# Engineering a nanobody against S-adenosylmethionine decarboxylase

The target was S-adenosylmethionine decarboxylase from a Paracoccaceae bacterium.

Target sequence: MHSHILLKATLDASNPLLTNTVFGSSFLIEWIRMNGMNIIGKPVMHKFETQKDCVNKPGGISGIALLCESHVSIHTYPEIQTIYADMFSCKILDKEKNLSFIKRYEPKSMDFDLIFRN

Starting nanobody, numbered sequentially rather than by an antibody scheme: DVQLVESGGGLVNPGGSLRLSCAASGRISSDDVKGWFRQAPGKEREFVVAINWEDIVFDAVSLEGRFTISRDNAKNTVYLQINSLRPEDTAVYYCASLSRAETLLLWKAKYYDYWGQGTLVTVSS

Predicted structure:
């Protein structure tokens, strides 16, 4: 059985998770660790500059990390104060623990789904 | 008793540099996140930079790398090197400690458990 968390959240505009790759990397690492999982290597992070990258993400970041159990990712959109993130794991993830983790980032709104995939 | 002690503040000319120190004692774990905040007159405390137990540095984007944090775990001391000082950097600078287990909101002063008394940095105009 595999678990998949799908997250869309809006944040305060000043939240550095929207634009700063170090905060993005820390978010991925800590989300992995709170679920008792181990990252392989370090997150791959990218900061998008306005005119030269994807037009949909000026100033945003993207990141992905590999795990022994699968992957976790984040994509941010500062102009609409929104993050999209997912976690795909071979473990059965705990919904309440993961919700509590995301809530520590003080989102203004959140769509959180936990899906079991067999 | 005081758990964090800042030192190294003073008067400095624009473009100058200054190194602040923060000695932690007693109950403050070397595994805590250590942060520097500053407070200019009439303003709220502002996040400057933090360092975690893995030496990952979190800095405020608006400061554009002029502020460098480091630590010496043997002395349980953190340092803040401030370069290219500007008059707007004039503030009381505070060292603070955040328990590793408490929160991931490293830029929010309200989550820090221990605070020093502050050291004044004045940049002449």
């Amino acid at each position: 059985m595999h678990s998949h968390i799908l997250l869309k959240a809006t944040l305060d505009a000043s939240n550095p998770l929207l634009t700063n790759t170090v905060f993005g990397s820390s978010f991925l690492i800590e989300w992995i660790r709170m679920n008792g999982m181990n990252i392989i290597g370090k997150p791959v992070m990218h900061k998008f500059e306005t005119q030269k990258d994807c037009v949909n993400k000026p100033g945003g970041i993207s990141g992905i990390a590999l795990l022994c159990e699968s992957h976790v990712s984040i994509h941010t959109y500062p102009e609409i104060q929104t993050i999209y993130a997912d976690m795909f794991s071979c473990k059965i993830l705990d919904k309440e623990k993961n919700l509590s983790f995301i809530k520590r980032y003080e989102p203004k709104s959140m769509d959180f789904d936990l899906i079991f995939r067999n | 008793d005081v758990q964090l002690v800042e030192s190294g503040g003073g008067l400095v000319n624009p473009g100058g540099s200054l190194r602040l120190s923060c000695a932690a004692s007693g109950r403050i774990s070397s595994d805590d996140v250590k942060g520097w905040f500053r407070q200019a007159p009439g303003k709220e405390r502002e996040f400057v930079v933090a360092i975690n137990w893995e030496d990952i540095v979190f800095d405020a984007v608006s400061l554009e790398g002029r502020f460098t944090i480091s630590r010496d775990n043997a002395k349980n001391t953190v340092y803040l090197q401030i370069n290219s000082l500007r008059p707007e950097d004039t503030a009381v600078y505070y060292c603070a400690s955040l328990s590793r287990a408490e929160t991931l909101l490293l830029w929010k002063a309200k989550y820090y458990d221990y605070w020093g008394q502050g050291t004044l940095v004045t940049v002449s105009s």

All structures and outcomes described here were computed predictions, not experimental measurements.

## CDR3 and the hydrophobic patch under CDR2

In trial 1, Thr103Glu and Trp107Thr left the binder's predicted hold on the target far looser than that of the starting design. In CDR3, Trp107 had rested against target Asn15, Pro16 and Phe23, while Thr103 had grazed target Arg104. The variant could not be placed reliably. Losing the broad indole surface was a plausible cause, although the mutations were not tested separately.

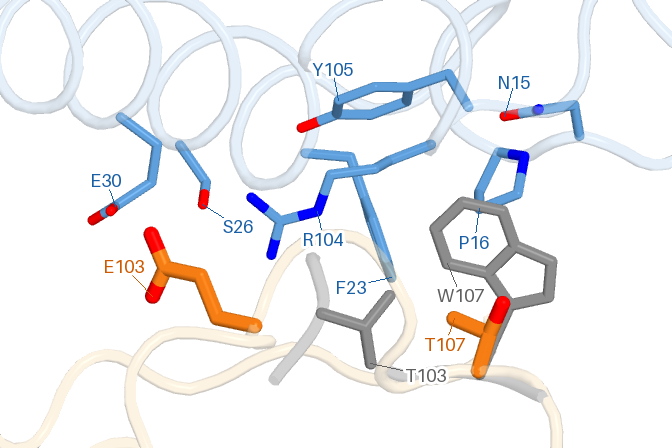
Trp107Thr and Thr103Glu laid onto the earlier pose, with old side chains gray, new ones orange and target residues, including Pro16, Phe23 and Arg104, blue. Each close-up shows one of several predicted models, with close polar atoms joined by dashes; the text follows the consensus of the predictions, so the two can differ.

Trial 2 introduced Phe58Asn and Leu104Phe, and the modelled effect was a much looser hold. Phe58 in CDR2 had covered target Val22, Phe23 and Ser26, and Leu104 had lain against target Glu30, Phe101, Arg104 and Tyr105. No dependable arrangement emerged. Asparagine may have covered the largely hydrophobic patch poorly, or phenylalanine may have crowded the site at binder position 104.

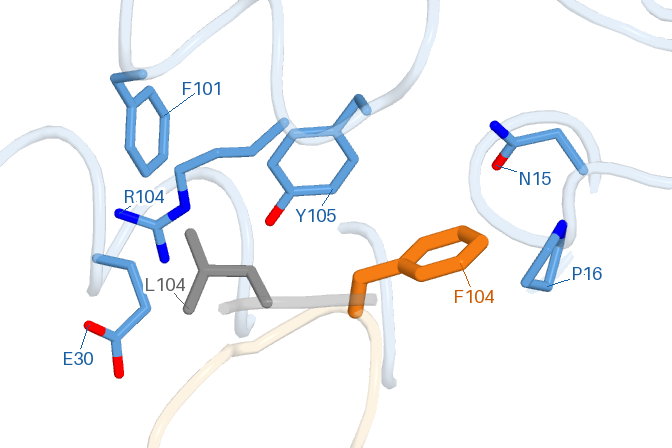
Leu104Phe among target Glu30, Phe101, Arg104 and Tyr105.

Incorporating Leu104Asn and Leu105Tyr in trial 3 was predicted to boost affinity greatly. Asn104 kept leucine's contact with target Tyr105 and added hydrogen bonds to target Asn15 and the backbone of target Arg104. The binder's new Tyr105 leaned on target Arg104 alone, whereas leucine had also reached target Tyr105 and Glu106. Binder Thr103 now engaged target Phe23, Ser26 and Glu30, suggesting that the loop had settled more snugly. Both mutations were kept.

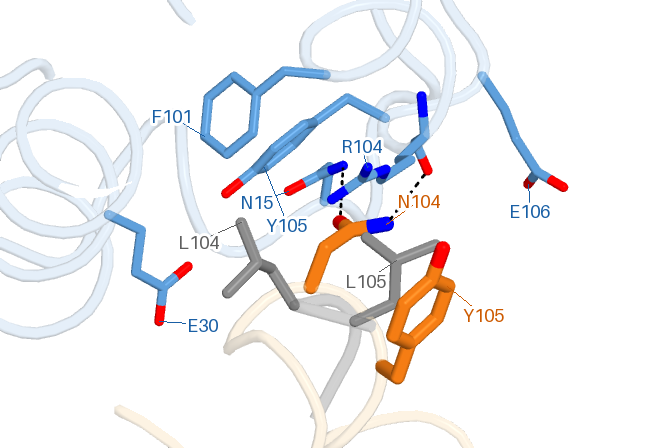
Leu104Asn and Leu105Tyr with target Asn15, Arg104, Tyr105 and Glu106.

The trial 4 variant, carrying Thr103Asn, Lys108Trp and Tyr111Lys, showed a large loss in computed affinity against the best design so far. Thr103 had hydrogen-bonded to target Glu30, and Lys108 had formed a salt bridge with target Glu106, which Tyr111 only brushed. The variant's placement was uncertain, but tryptophan could not have preserved that charge pair.

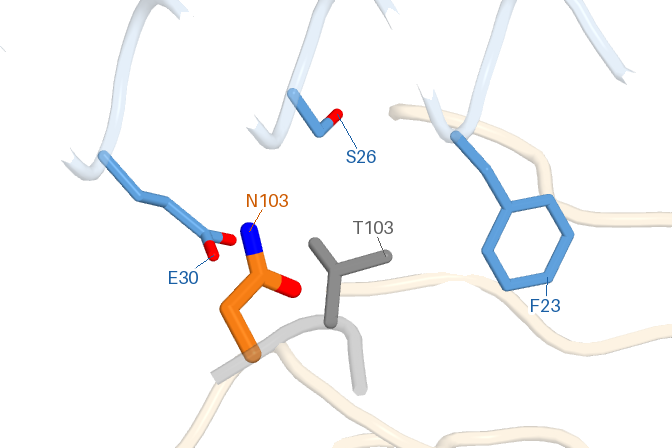
Thr103Asn superimposed on the earlier pose beside target Phe23, Ser26 and Glu30.

## The target helix from Val22 to Glu30

In trial 5, Ile28Thr and Phe58Tyr made the predicted hold tighter, and both were carried forward. Tyr58 preserved the ring's packing against target Val22, Phe23 and Ser26 and added a hydrogen bond to that serine. Binder Phe47 and Val61 gained contacts with target Phe23 and Thr19, respectively, while Asn104 lost its bond to target Asn15. Position 28 in CDR1 made no lasting contact before or after, so the tyrosine was the likelier contributor.

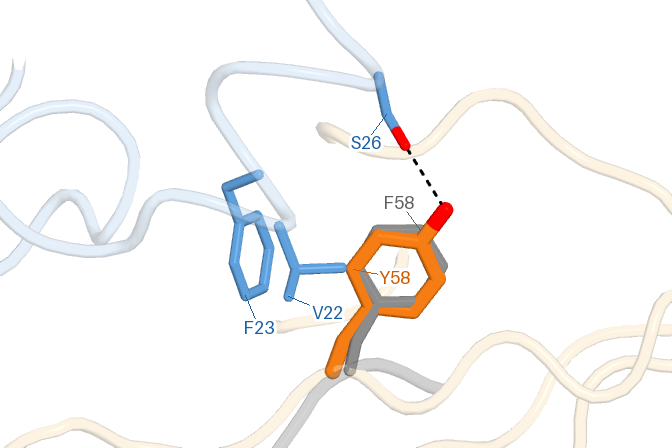
Phe58Tyr against target Val22, Phe23 and Ser26.

The changes in trial 6 were Tyr58Lys and Tyr105Arg, and the computed hold became far looser. Binder Tyr105 had only skimmed target Arg104, whereas Tyr58 had supplied both packing and a hydrogen bond. The complex was no longer well defined. A flexible, charged lysine probably substituted poorly for the ring, and the arginine may have been repelled by target Arg104.

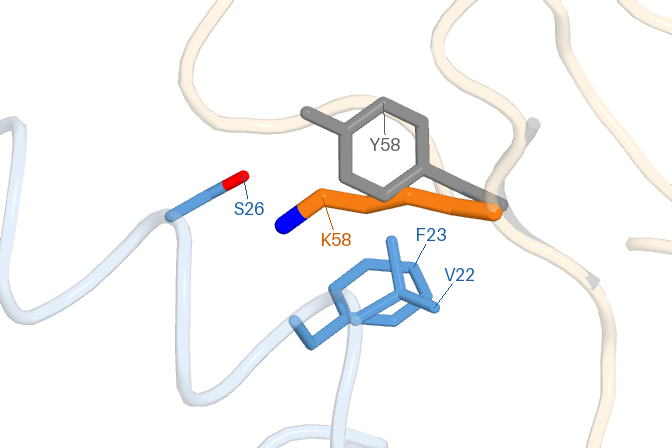
Tyr58Lys overlaid on the earlier pose at target Val22, Phe23 and Ser26.

Adding Asp59Arg and Thr103Asn in trial 7 was predicted to reduce affinity sharply. Asp59 had made a backbone hydrogen bond with target Asn20, and Thr103 had fitted against target Phe23 and Ser26 while bonding to Glu30. No trustworthy binding geometry remained. The recurrence of Thr103Asn from trial 4 cast suspicion on it without isolating it.

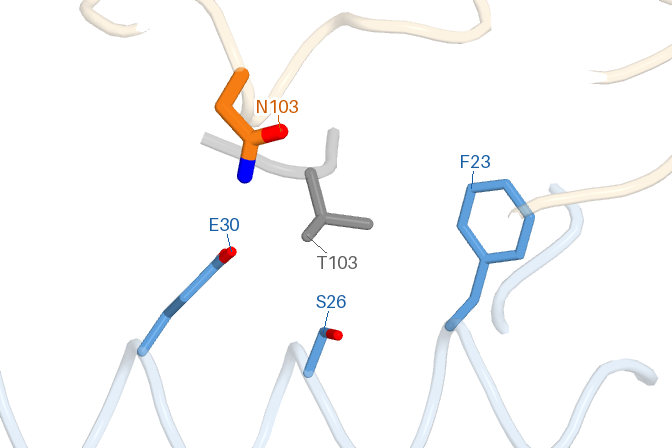
Thr103Asn laid onto the earlier pose near target Phe23, Ser26 and Glu30.

With Val57Met and Tyr58Ser, the trial 8 variant suffered a large loss in expected affinity. Val57 had scarcely reached target Val22, whereas Tyr58 had spanned target Val22, Phe23 and Ser26. The new contacts could not be established, but serine was presumably too small to replace the ring.

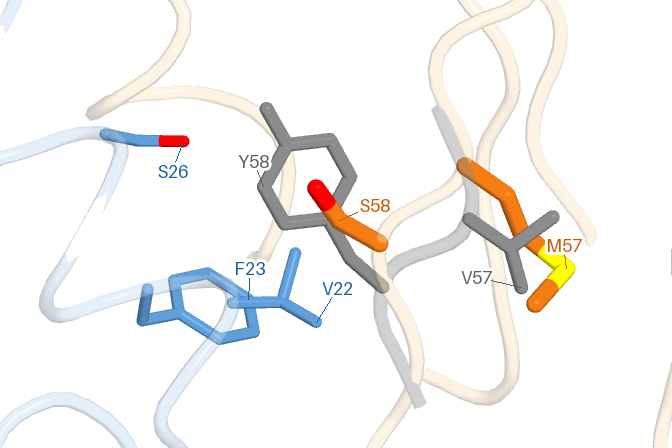
Tyr58Ser and Val57Met beside target Val22, Phe23 and Ser26.

In trial 9, Thr103His and Asn104Thr left the modelled hold much looser. His103 still hydrogen-bonded to target Glu30 but lost the backbone bond to it and the packing against target Phe23. Thr104 bonded to target Tyr105 in place of the backbone of target Arg104. Binder Phe47 and Val61 lost their contacts, although Tyr111 gained a bond to target Glu106. The bulkier histidine may have displaced the loop.

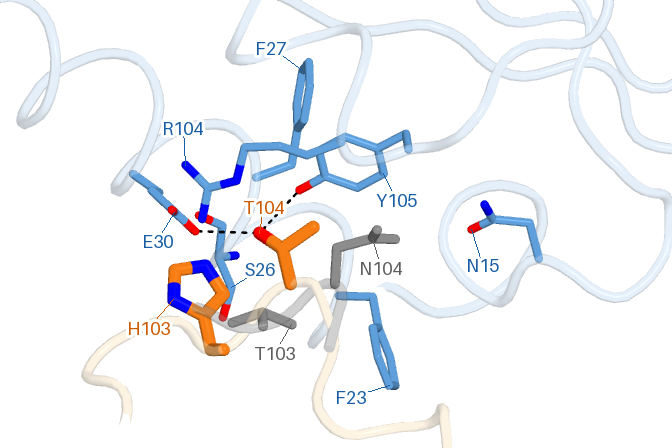
Thr103His and Asn104Thr with target Phe23, Ser26, Glu30, Arg104 and Tyr105.

Trial 10 combined Tyr58Phe with Glu102Pro, and the predicted hold was neither clearly tighter nor looser. Phe58 kept the ring's packing but lost the bond to target Ser26. Pro102 exchanged a salt bridge with target Arg104 for packing against it, and removed a negative charge near target Glu30. These effects may have offset one another. Neither mutation was adopted.

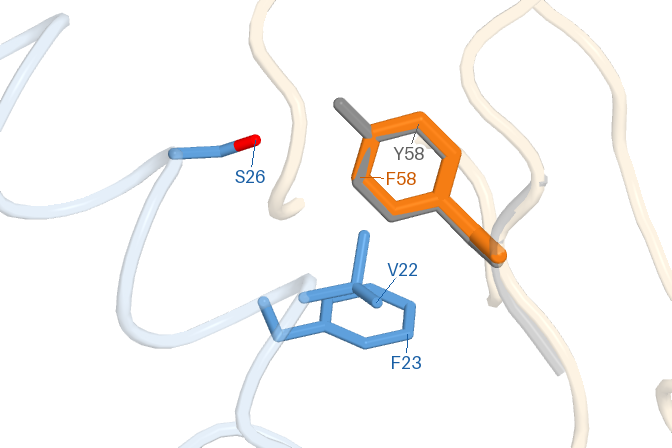
Tyr58Phe facing target Val22, Phe23 and Ser26.

## CDR3 between target Glu30 and Arg104

Incorporating Asn104Ala and Tyr111Trp in trial 11 raised the predicted affinity, and this variant became the best design so far. Ala104 gave up the hydrogen bond to the backbone of target Arg104 and nestled against that residue and target Tyr105, suggesting that a methyl group sufficed. Tyr111 had lightly touched target Glu106, while Trp111 made no persistent contact. Binder Glu102 also ceased to sit close to the like-charged target Glu30, which may have helped.

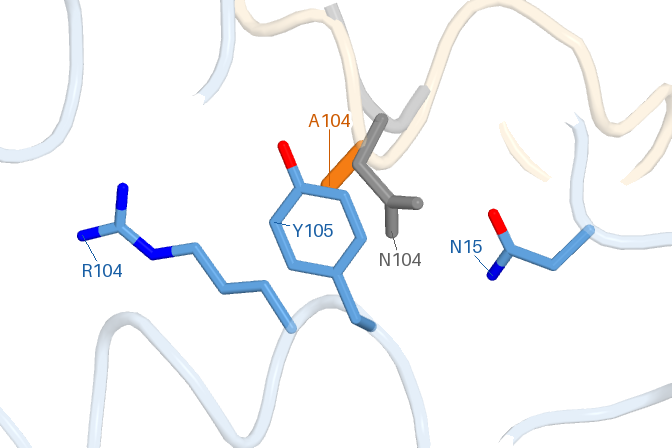
Asn104Ala near target Asn15, Arg104 and Tyr105.

The trial 12 variant, Thr103Ser with Tyr105Leu, showed essentially no change in computed affinity and was not kept. Ser103 retained the hydrogen bonding to target Glu30 but lacked threonine's packing and its bond to target Tyr105. Leu105 met target Arg104 more lightly than tyrosine had. The lost contacts therefore appeared dispensable.

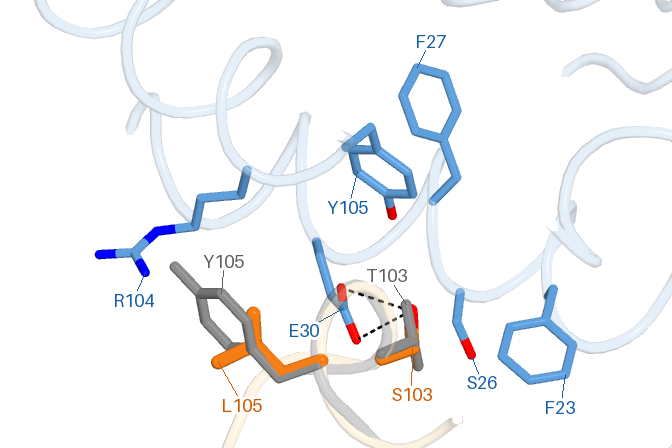
Thr103Ser and Tyr105Leu with target Ser26, Glu30, Arg104 and Tyr105.

In trial 13, Ala101Gly, Glu102Pro and Thr103Ala tightened the predicted hold, and all three were retained. Gly101 lost a marginal contact with target Glu30, Pro102 gave up the salt bridge to target Arg104, and Ala103 kept only the backbone bond to target Glu30. Binder Leu106 also left target Phe23. These losses did not explain the gain. Proline may have stiffened the loop, and Glu54 in CDR2 recovered a salt bridge to target Arg33 seen in the starting design.

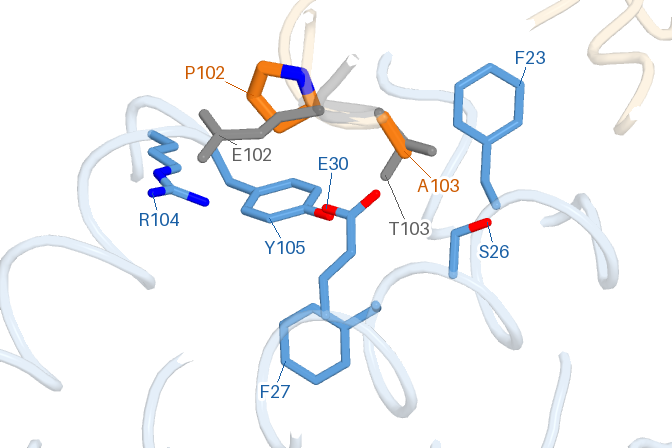
Thr103Ala and Glu102Pro beside target Ser26, Glu30 and Arg104.

## Around target Asn20, Arg33 and Arg104

Trial 14 brought in Glu54Asp, Asp59Tyr and Tyr105Asn, and the modelled effect was a looser hold. Asp54 lost the salt bridge to target Arg33, probably because aspartate is a methylene shorter than glutamate. Tyr59 preserved the backbone bond to target Asn20, while Asn105 hardly reached target Arg104, where the ring had rested. Either loss could have contributed.

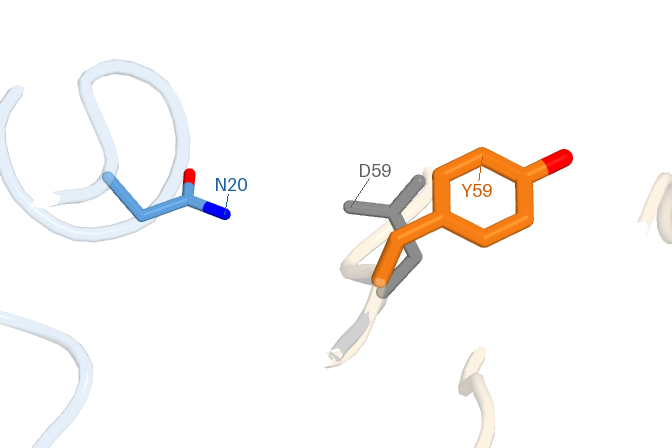
Asp59Tyr next to target Asn20.

Introducing Ala104Asp and Tyr105Asp in trial 15 was predicted to reduce affinity greatly. Both original residues had lain against target Arg104, and Ala104 also against target Tyr105. The variant found no convincing position. Despite the nearby arginine, the cost of burying a carboxylate or repulsion from target Glu106 may have outweighed any attraction.

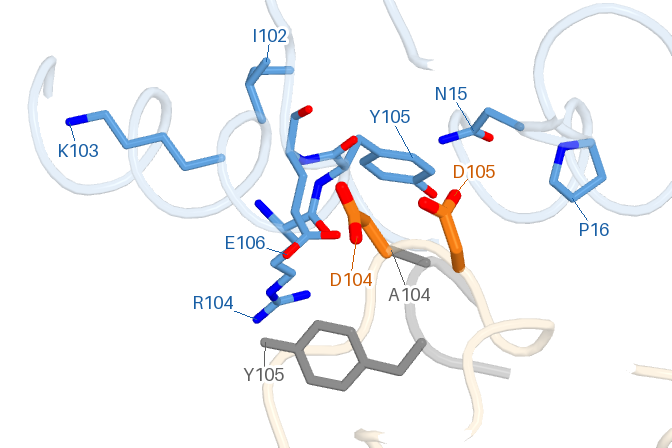
Ala104Asp and Tyr105Asp overlaid on the earlier pose near target Arg104, Tyr105 and Glu106.

The trial 16 variant, Ile56Val with Pro102Ala, showed about the same expected affinity as the best design so far and was not adopted. Val56 grazed target Val22, as isoleucine had, and also target Ser26. Ala102, like proline, only brushed target Glu30 and Arg104, and binder Leu106 returned to target Phe23. Proline's rigidity thus seemed inessential.

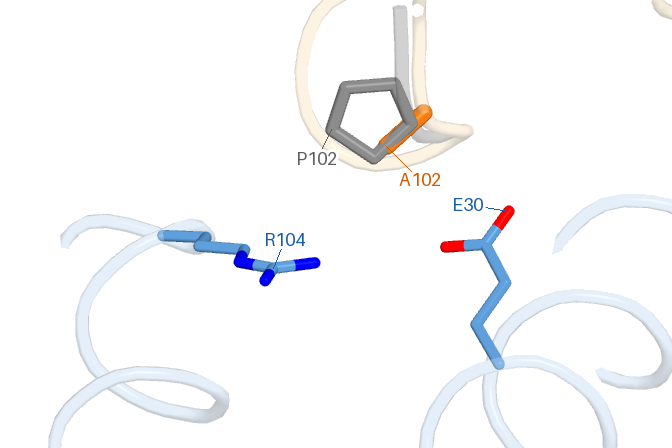
Pro102Ala with target Glu30 and Arg104.

## The interface as a whole

The best design overall came from trial 13 and was predicted to bind far better than the start. It carried Ile28Thr, Phe58Tyr, Ala101Gly, Glu102Pro, Thr103Ala, Leu104Ala, Leu105Tyr and Tyr111Trp.

Final sequence: DVQLVESGGGLVNPGGSLRLSCAASGRTSSDDVKGWFRQAPGKEREFVVAINWEDIVYDAVSLEGRFTISRDNAKNTVYLQINSLRPEDTAVYYCASLSRGPAAYLWKAKWYDYWGQGTLVTVSS

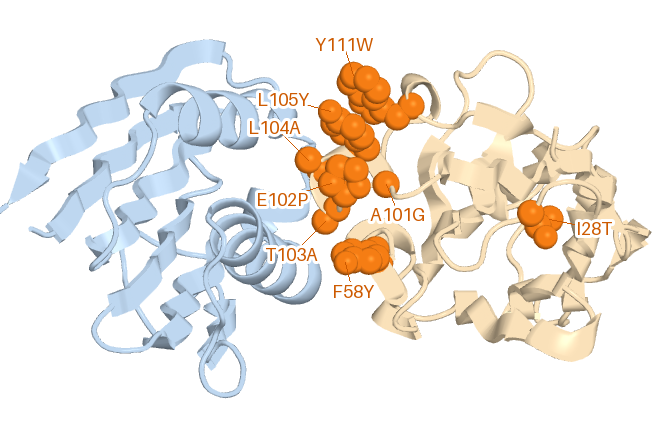
The whole final complex, with the target pale blue, the binder pale orange and side chains that differ from the start as orange spheres.

Because mutations always came in groups, preferences at single positions remained inferences. The predictions favored aromatic cover around target Phe23, with tyrosine or phenylalanine at binder position 58 and tryptophan at 107. They favored keeping the charge pairs of binder Glu54 with target Arg33 and of binder Lys108 and Lys110 with target Glu106. Binder Asp59 and Val61 added contacts with target Asn20.

Within CDR3, the predictions favored an uncharged proline or alanine at 102, a small residue at 103 that preserved the backbone bond to target Glu30, alanine at 104, and tyrosine or leucine at 105 beside target Arg104. They disfavored variants that removed the ring at binder position 58 or 107, shortened Glu54, replaced Lys108, put glutamate, asparagine or histidine at 103, put phenylalanine or threonine at 104, or placed charges at 104 and 105.